The target was a response regulator from an unclassified Psychrosphaera, possibly a single domain of the protein. Its binding site comprised a largely helical surface and a neighbouring strand, and the binder was a nanobody of 118 residues.

Target sequence: MINLLLVDDDQDDIYFFKQAVKKVALPINLSTYRDGKEICDYLAVNKDCENSIVLLDLNMPGIGGLETLRIIRQSLGLVTLPVLIYTTSKNVKDIEESYKIGASSYIKKLDTINEIAAFLKSVVGFWAIYNRAINT

Starting nanobody: QVKLEESGGGLVQAGGSLRLSCAASGSISSIGGMGWFRQAPGKEREFVADIRLSDGKTYYADSVKGRFTIYRDNYKNTVYLQMNSLKPEDTAVYYCNADEGRTLDVYWGQGTQVTVSS

The two are predicted to dock like this:
Amino acid sequence: MINLLLVDDDQDDIYFFKQAVKKVALPINLSTYRDGKEICDYLAVNKDCENSIVLLDLNMPGIGGLETLRIIRQSLGLVTLPVLIYTTSKNVKDIEESYKIGASSYIKKLDTINEIAAFLKSVVGFWAIYNRAINT
Amino acid sequence: QVKLEESGGGLVQAGGSLRLSCAASGSISSIGGMGWFRQAPGKEREFVADIRLSDGKTYYADSVKGRFTIYRDNYKNTVYLQMNSLKPEDTAVYYCNADEGRTLDVYWGQGTQVTVSS
């Protein structure tokens, strides 16, 4: 079971992502968080993240995605948690800064349910089967 | 726990119409969305349409836009899919689904067959 933590304030983007999860027959538990504060509060209490993957939008109200990533890596110390940026931004500075802070990957938001479904198959395949997490 | 009961499938000629119904019962207060997927033999499950129950916003697959209409009856906890201008490509088992809000717990009906003959 993969715990997929989608951090995004756009209800339509969340909605299409939900339909893609419904489409795939994969062991995914999806939870949604509306901003950086919500996900950081969750992670502060739930630090056992062995089977968790964060999908993080950069363009959110409040602290935004880059500061959220910084808190996850630096303040919470969750250095092995997969945090995948999932955003509309193609800005090179956003890409560079995300990786500098410690993003695990940078993904442009996908436009269709079928594209998101294919992405989910790849994410589960890579992180559930091939990725090595620290047993804590 | 939520139970979903579909009805309204059947055999229809191309160009015809059908209306599918999905009635929800049980612990329905937490349901945030209801809708339809379909699956043809040998193919993957495909999104068709959905309605967000809080505000009635509707969503459609591109392949059905303009031909299918999803709507609800709040008094009966029932969602309908009006299918017009049916094509042989619409032939599939249609599954009603319902989901909860922040945590994606999904409920599925048993499915209803729609067959569109040429």

Residues are numbered sequentially along each chain. Every structure and every effect on binding described here came from computation rather than experiment. Each trial altered the best design so far, called the reference.

The first trial made Y59W in CDR2, where tyrosine hydrogen-bonded to target D12 and lay against Y15 and F16. After this replacement, predicted affinity was about level with the reference. Tryptophan kept only the contact with target Y15, suggesting that the hydrogen bond was dispensable.

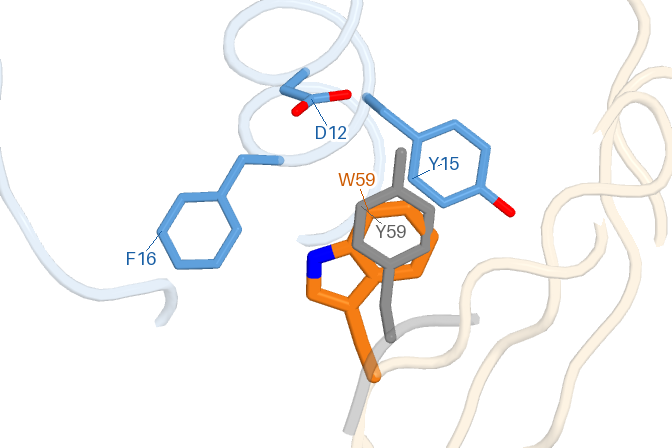
Y59W is shown with the old side chain gray, the new one orange, and target D12, Y15 and F16 blue. Each close-up shows one of several predicted models, with close polar atoms joined by dashes; the description keeps to bonds found in a majority of the models.

Trial 2 made V106A, shortening a CDR3 side chain that rested on target K22. With alanine there, predicted affinity fell. No reliable binding arrangement emerged, but valine may have been needed to cover the lysine's hydrocarbon stem.

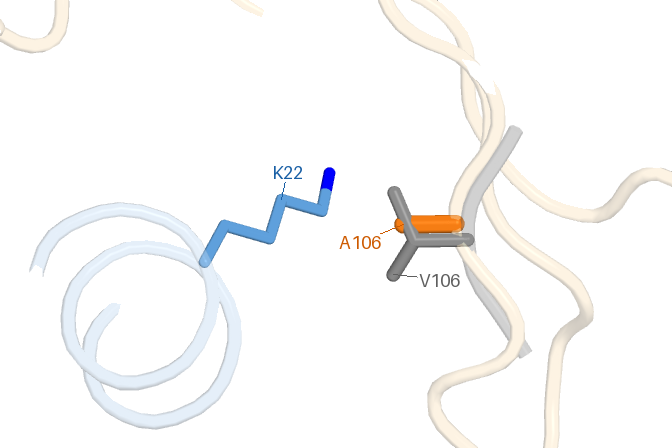
V106A is shown beside target K22.

Trial 3 made Y59K, again replacing the ring beside target D12, Y15 and F16. Against the reference, modelled binding was far inferior. The complex could not be placed confidently; a charged side chain probably suited the aromatic patch poorly.

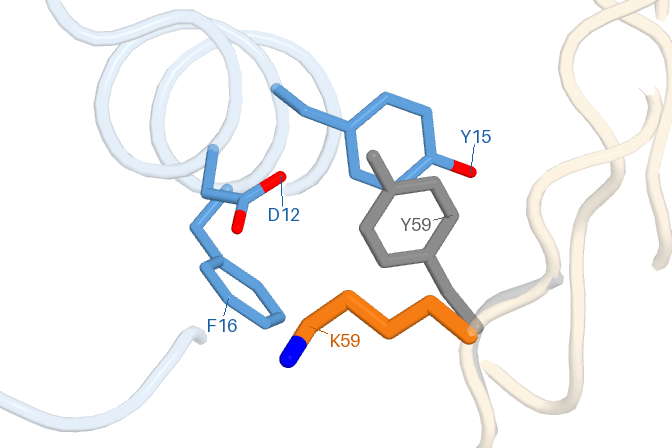
Y59K is overlaid on the earlier pose, with target D12, Y15 and F16.

Trial 4 combined Y59W, at that same patch, with T103S in CDR3, where threonine grazed target L30 and S31. The pair showed approximate parity in predicted affinity. W59 lay against target D12 and Y15, while S103 remained peripheral. Binder R52 and K57 gained contacts with target Q11 and D12, respectively, without evident benefit.

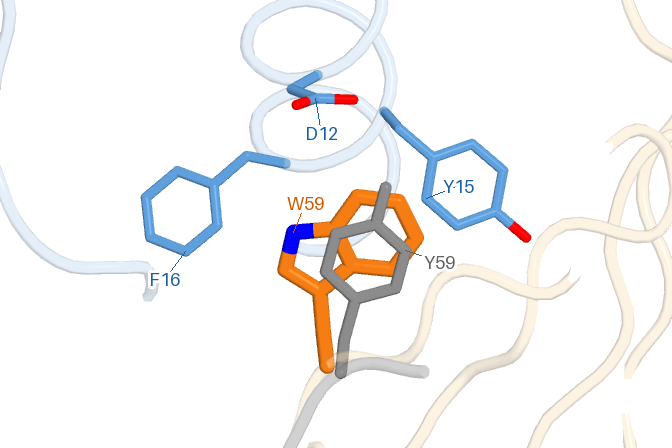
Y59W is shown with target D12, Y15 and F16.

Trial 5 made L104S. This CDR3 leucine touched target K18, V21, K22 and L30, and formed a backbone hydrogen bond with the last. With serine, computed affinity held steady. The backbone bond survived, and new hydrogen bonds to the backbone of target I28 and L30 perhaps offset the lost packing.

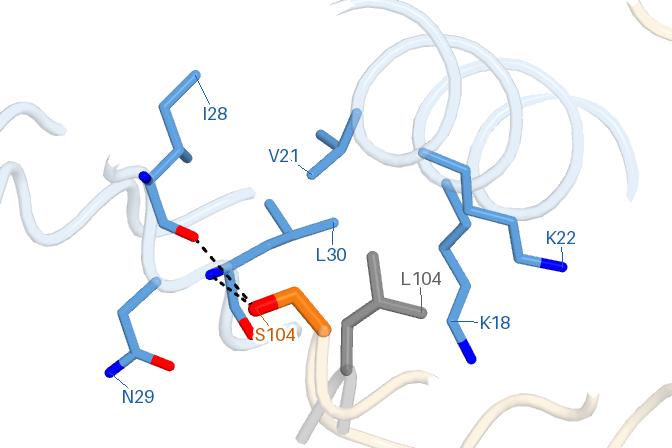
L104S is shown with target K18, V21, K22 and I28 to L30.

Trial 6 paired L104I, at the same leucine, with D50H, replacing a CDR2 aspartate hydrogen-bonded to target Y15. Predicted binding proved far weaker than the reference's. Without a dependable structure, the effects of losing the acid and of branching the side chain nearer the backbone could not be separated.

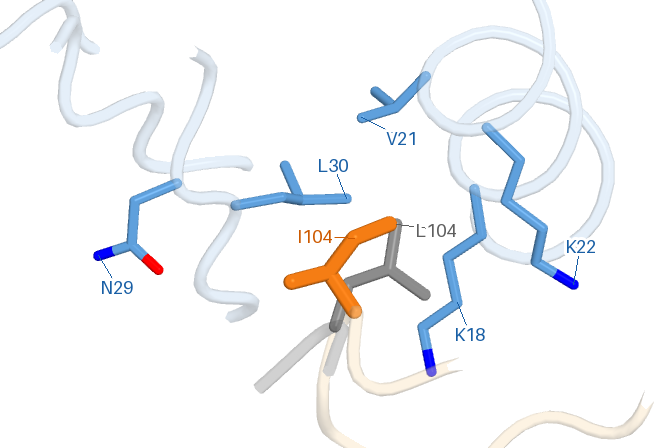
L104I is shown with target K18, V21, K22 and L30.

Trial 7 made N97W and R102Y in CDR3. The asparagine hydrogen-bonded to target K22; the arginine paired its backbone with target T32 and formed a salt bridge with E38. A large predicted loss in affinity followed. The geometry was uncertain, although crowding by tryptophan or loss of the salt bridge could have contributed.

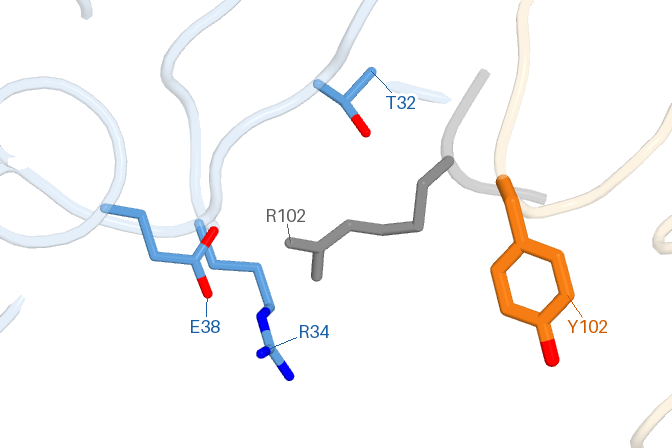
R102Y is overlaid on the earlier pose, with target T32, R34 and E38.

Trial 8 made G101E, replacing a CDR3 glycine whose backbone hydrogen-bonded to target K18. With glutamate, predicted affinity rose, and this variant became the reference. The residue kept the same bond and added none, so its contacts did not explain the gain. A negative charge may have suited the lysine-rich surface.

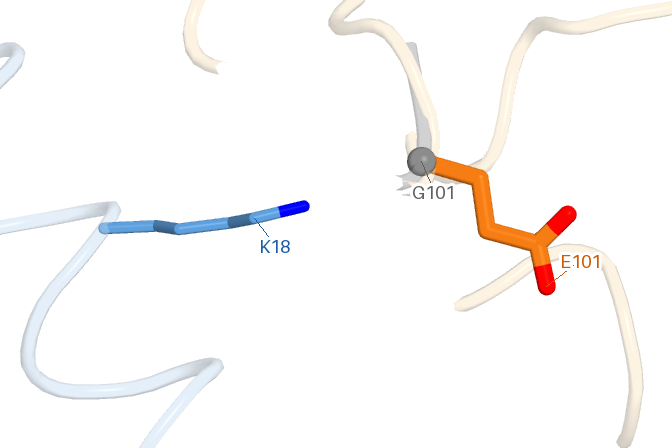
G101E is shown beside target K18.

Trial 9 combined R102K and L104V, where arginine engaged target T32 and E38, and leucine touched target V21 and L30. Set against the new reference, modelled binding was inferior. No trustworthy arrangement was obtained, and neither replacement could be blamed alone.

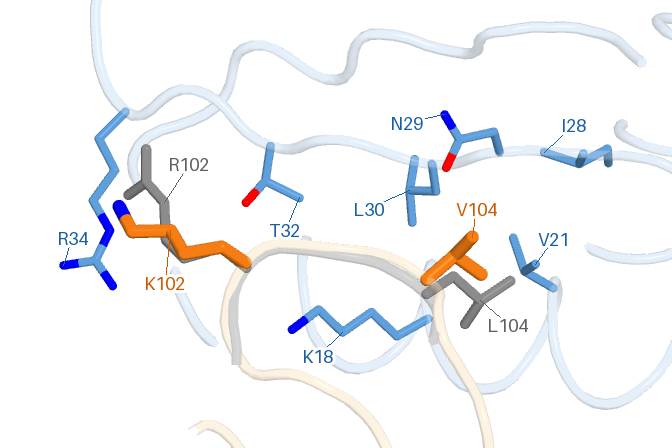
R102K and L104V are shown with target V21, L30, T32 and R34.

Trial 10 made R52W and T103I. The CDR2 arginine formed a salt bridge with target D12, while the threonine brushed target L30. Afterwards, predicted affinity roughly matched the reference. I103 stayed marginal, but W52 settled against target K18 and binder D55 hydrogen-bonded to target Q11, possibly compensating for the lost bridge.

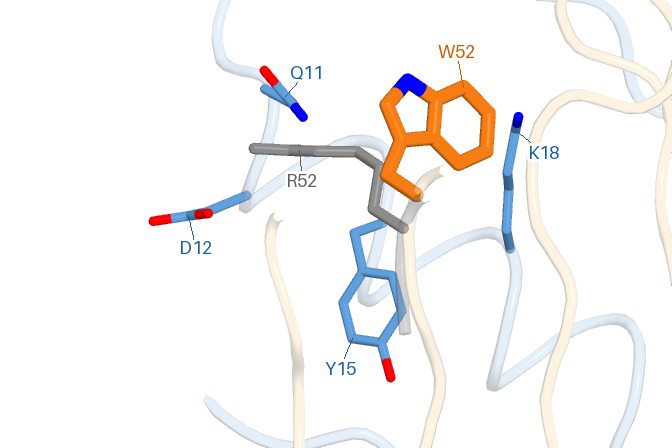
R52W is shown with target Q11, D12, Y15 and K18.

Trial 11 made G33A and D50T. The CDR1 glycine had no persistent contact, whereas the aspartate now touched target Y15 and formed a salt bridge with K22. With both replacements, computed affinity fell sharply. The complex was poorly defined; removal of the acid was a plausible cause, though an effect of alanine was not excluded.

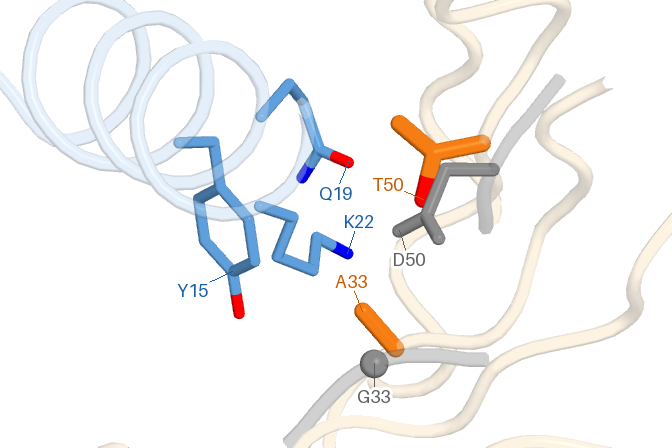
G33A and D50T are shown with target Y15, Q19 and K22.

Trial 12 combined L104T and V106A, at residues covering target V21, L30 and K22. Predicted binding was far poorer than the reference's, with no reliable structure. V106A had already been harmful alone, and threonine may have added to the cost.

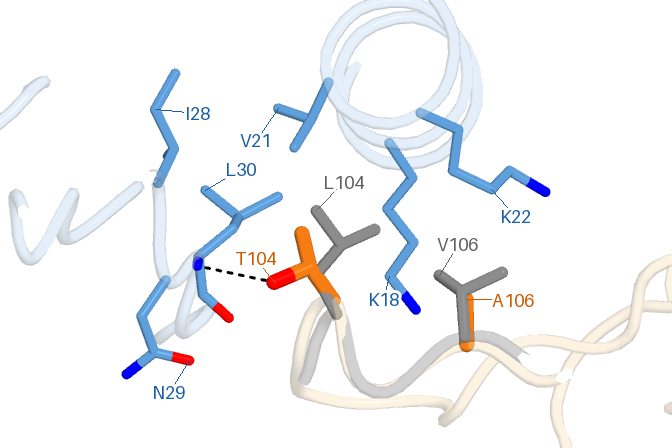
L104T and V106A are shown with target K18, V21, K22 and L30.

Trial 13 made Y59L and E100R. The tyrosine contacted target D12 and Y15, while the CDR3 glutamate scarcely reached target K18. The binder showed a predicted gain in affinity, and both replacements entered the reference. L59 lay against target Y15 and F16, and the R100 backbone bonded to target K18. New hydrogen bonds also joined the backbones of binder D50 and I51 to target Y15, and binder R52 to the backbone of target Q11. The smaller leucine may have let CDR2 settle closer, but neither replacement was tested alone.

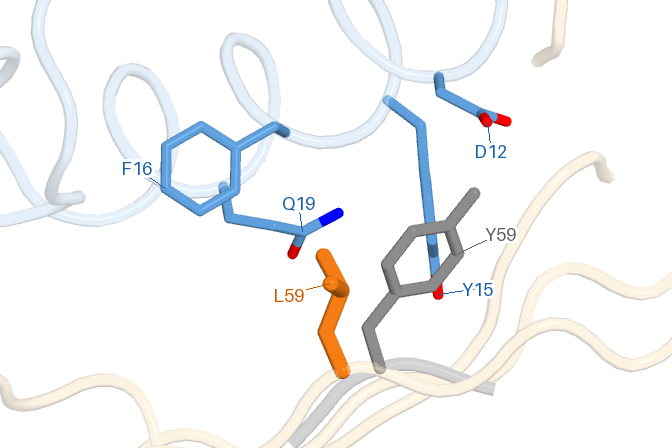
Y59L is shown with target D12, Y15, F16 and Q19.

Trial 14 made R52G, replacing an arginine that now engaged target Q11, D12 and Y15. With glycine, predicted affinity dropped steeply. G52 only grazed target Y15, binder K57 lost its hold on that ring, and binder E44 lost its salt bridge to target K121. The arginine apparently supported neighbouring contacts as well as its own.

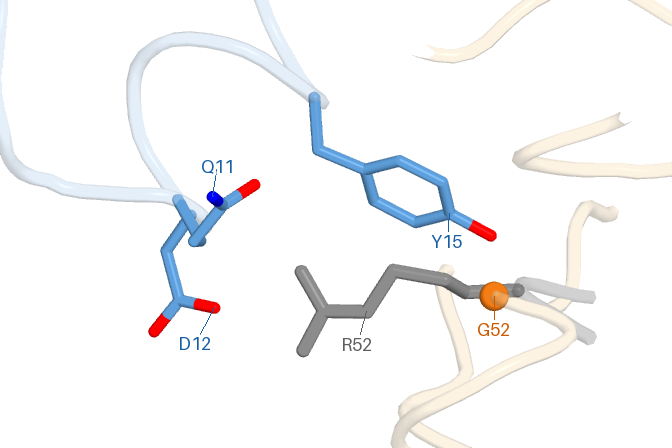
R52G is shown with target Q11, D12 and Y15.

Trial 15 made D50E and L59N. The aspartate contacted target Y15, Q19 and K22, and the leucine covered target Y15 and F16. Beside the reference, modelled binding was far inferior, and no arrangement was convincing. The longer acid may have fitted badly, or polar asparagine may have suited the aromatic patch poorly.

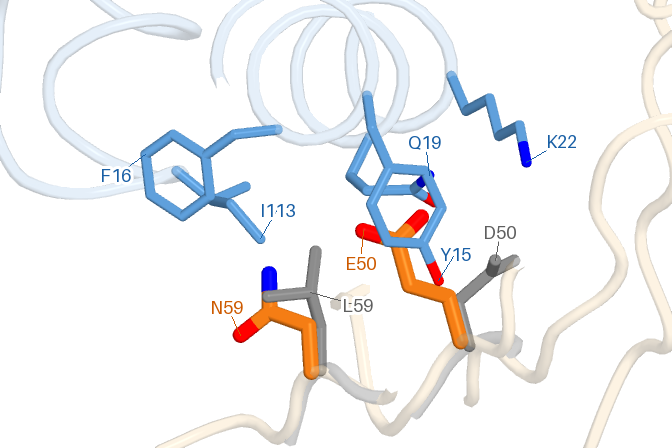
D50E and L59N are overlaid on the earlier pose, with target Y15, F16, Q19 and K22.

Trial 16 combined R52Q, at the arginine engaging target Q11, D12 and Y15, with S54D, at a CDR2 serine lacking stable contacts. A loss in predicted affinity resulted. Q52 retained only target Y15, and binder K57 again lost contacts. Removing a positive charge while adding a negative one was probably unfavorable in a loop facing target D12.

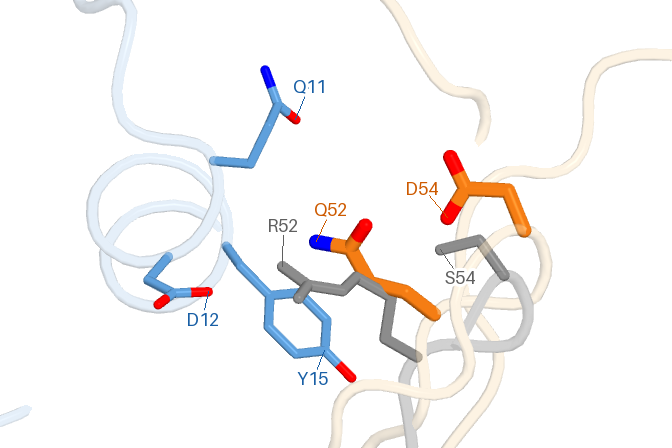
R52Q and S54D are shown with target Q11, D12 and Y15.

Trial 17 made R102K and T103L. The arginine bonded to target T32 and E38 but pressed against positively charged R34; the threonine skimmed target K18, L30 and S31. With this pair, predicted affinity rose, and both were kept. K102 hydrogen-bonded to the backbone of target T32, L103 brushed target L30, and binder L104 lost contact with target K22. Relief of repulsion may have outweighed the lost salt bridge. Yet R102K had accompanied a loss in trial 9, so its partner replacement or the background evidently mattered.

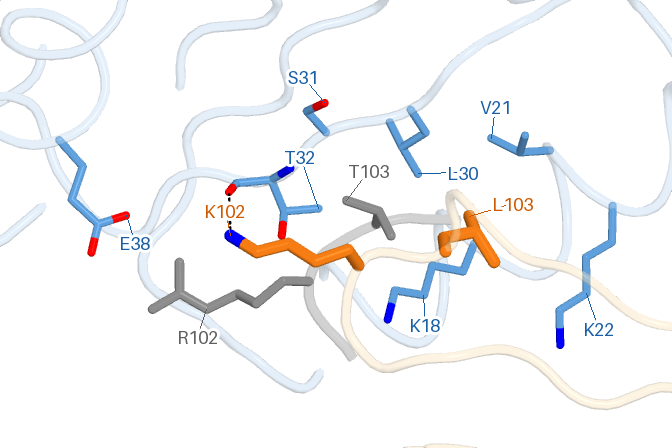
R102K and T103L are shown with target L30, S31, T32 and E38.

This variant, carrying Y59L, E100R, G101E, R102K and T103L, was the best overall. Its predicted binding was far better than the starting design's, and its interface was modelled with moderate confidence.

Final nanobody: QVKLEESGGGLVQAGGSLRLSCAASGSISSIGGMGWFRQAPGKEREFVADIRLSDGKTLYADSVKGRFTIYRDNYKNTVYLQMNSLKPEDTAVYYCNADREKLLDVYWGQGTQVTVSS

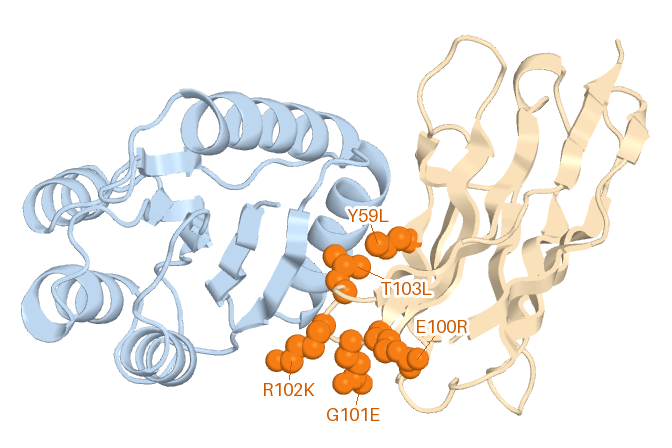
The final complex is shown with the target pale blue, the binder pale orange, and the changed side chains as orange spheres.

The predictions favored a binder built around target Y15 and K22. In CDR2, they favored aspartate at 50, which reached both; every variant replacing it fared far worse, although each carried a second change. Position 59 suited a hydrophobic or aromatic side chain, while variants with lysine or asparagine there fared badly. Position 52 suited arginine, facing target D12. Tryptophan was tolerated there in an earlier background, but removing the side chain was costly.

Around target K22, the favored design retained binder F37, N97, D99, V106 and W108, and the predictions argued against trimming the valine. Elsewhere in CDR3, they favored glutamate at 101, with R100, K102 and L103 supported only as members of pairs. Position 104 accepted leucine or serine. Isoleucine, valine and threonine, all branched next to the backbone, appeared there only in losing pairs, which gave tentative grounds for avoiding them.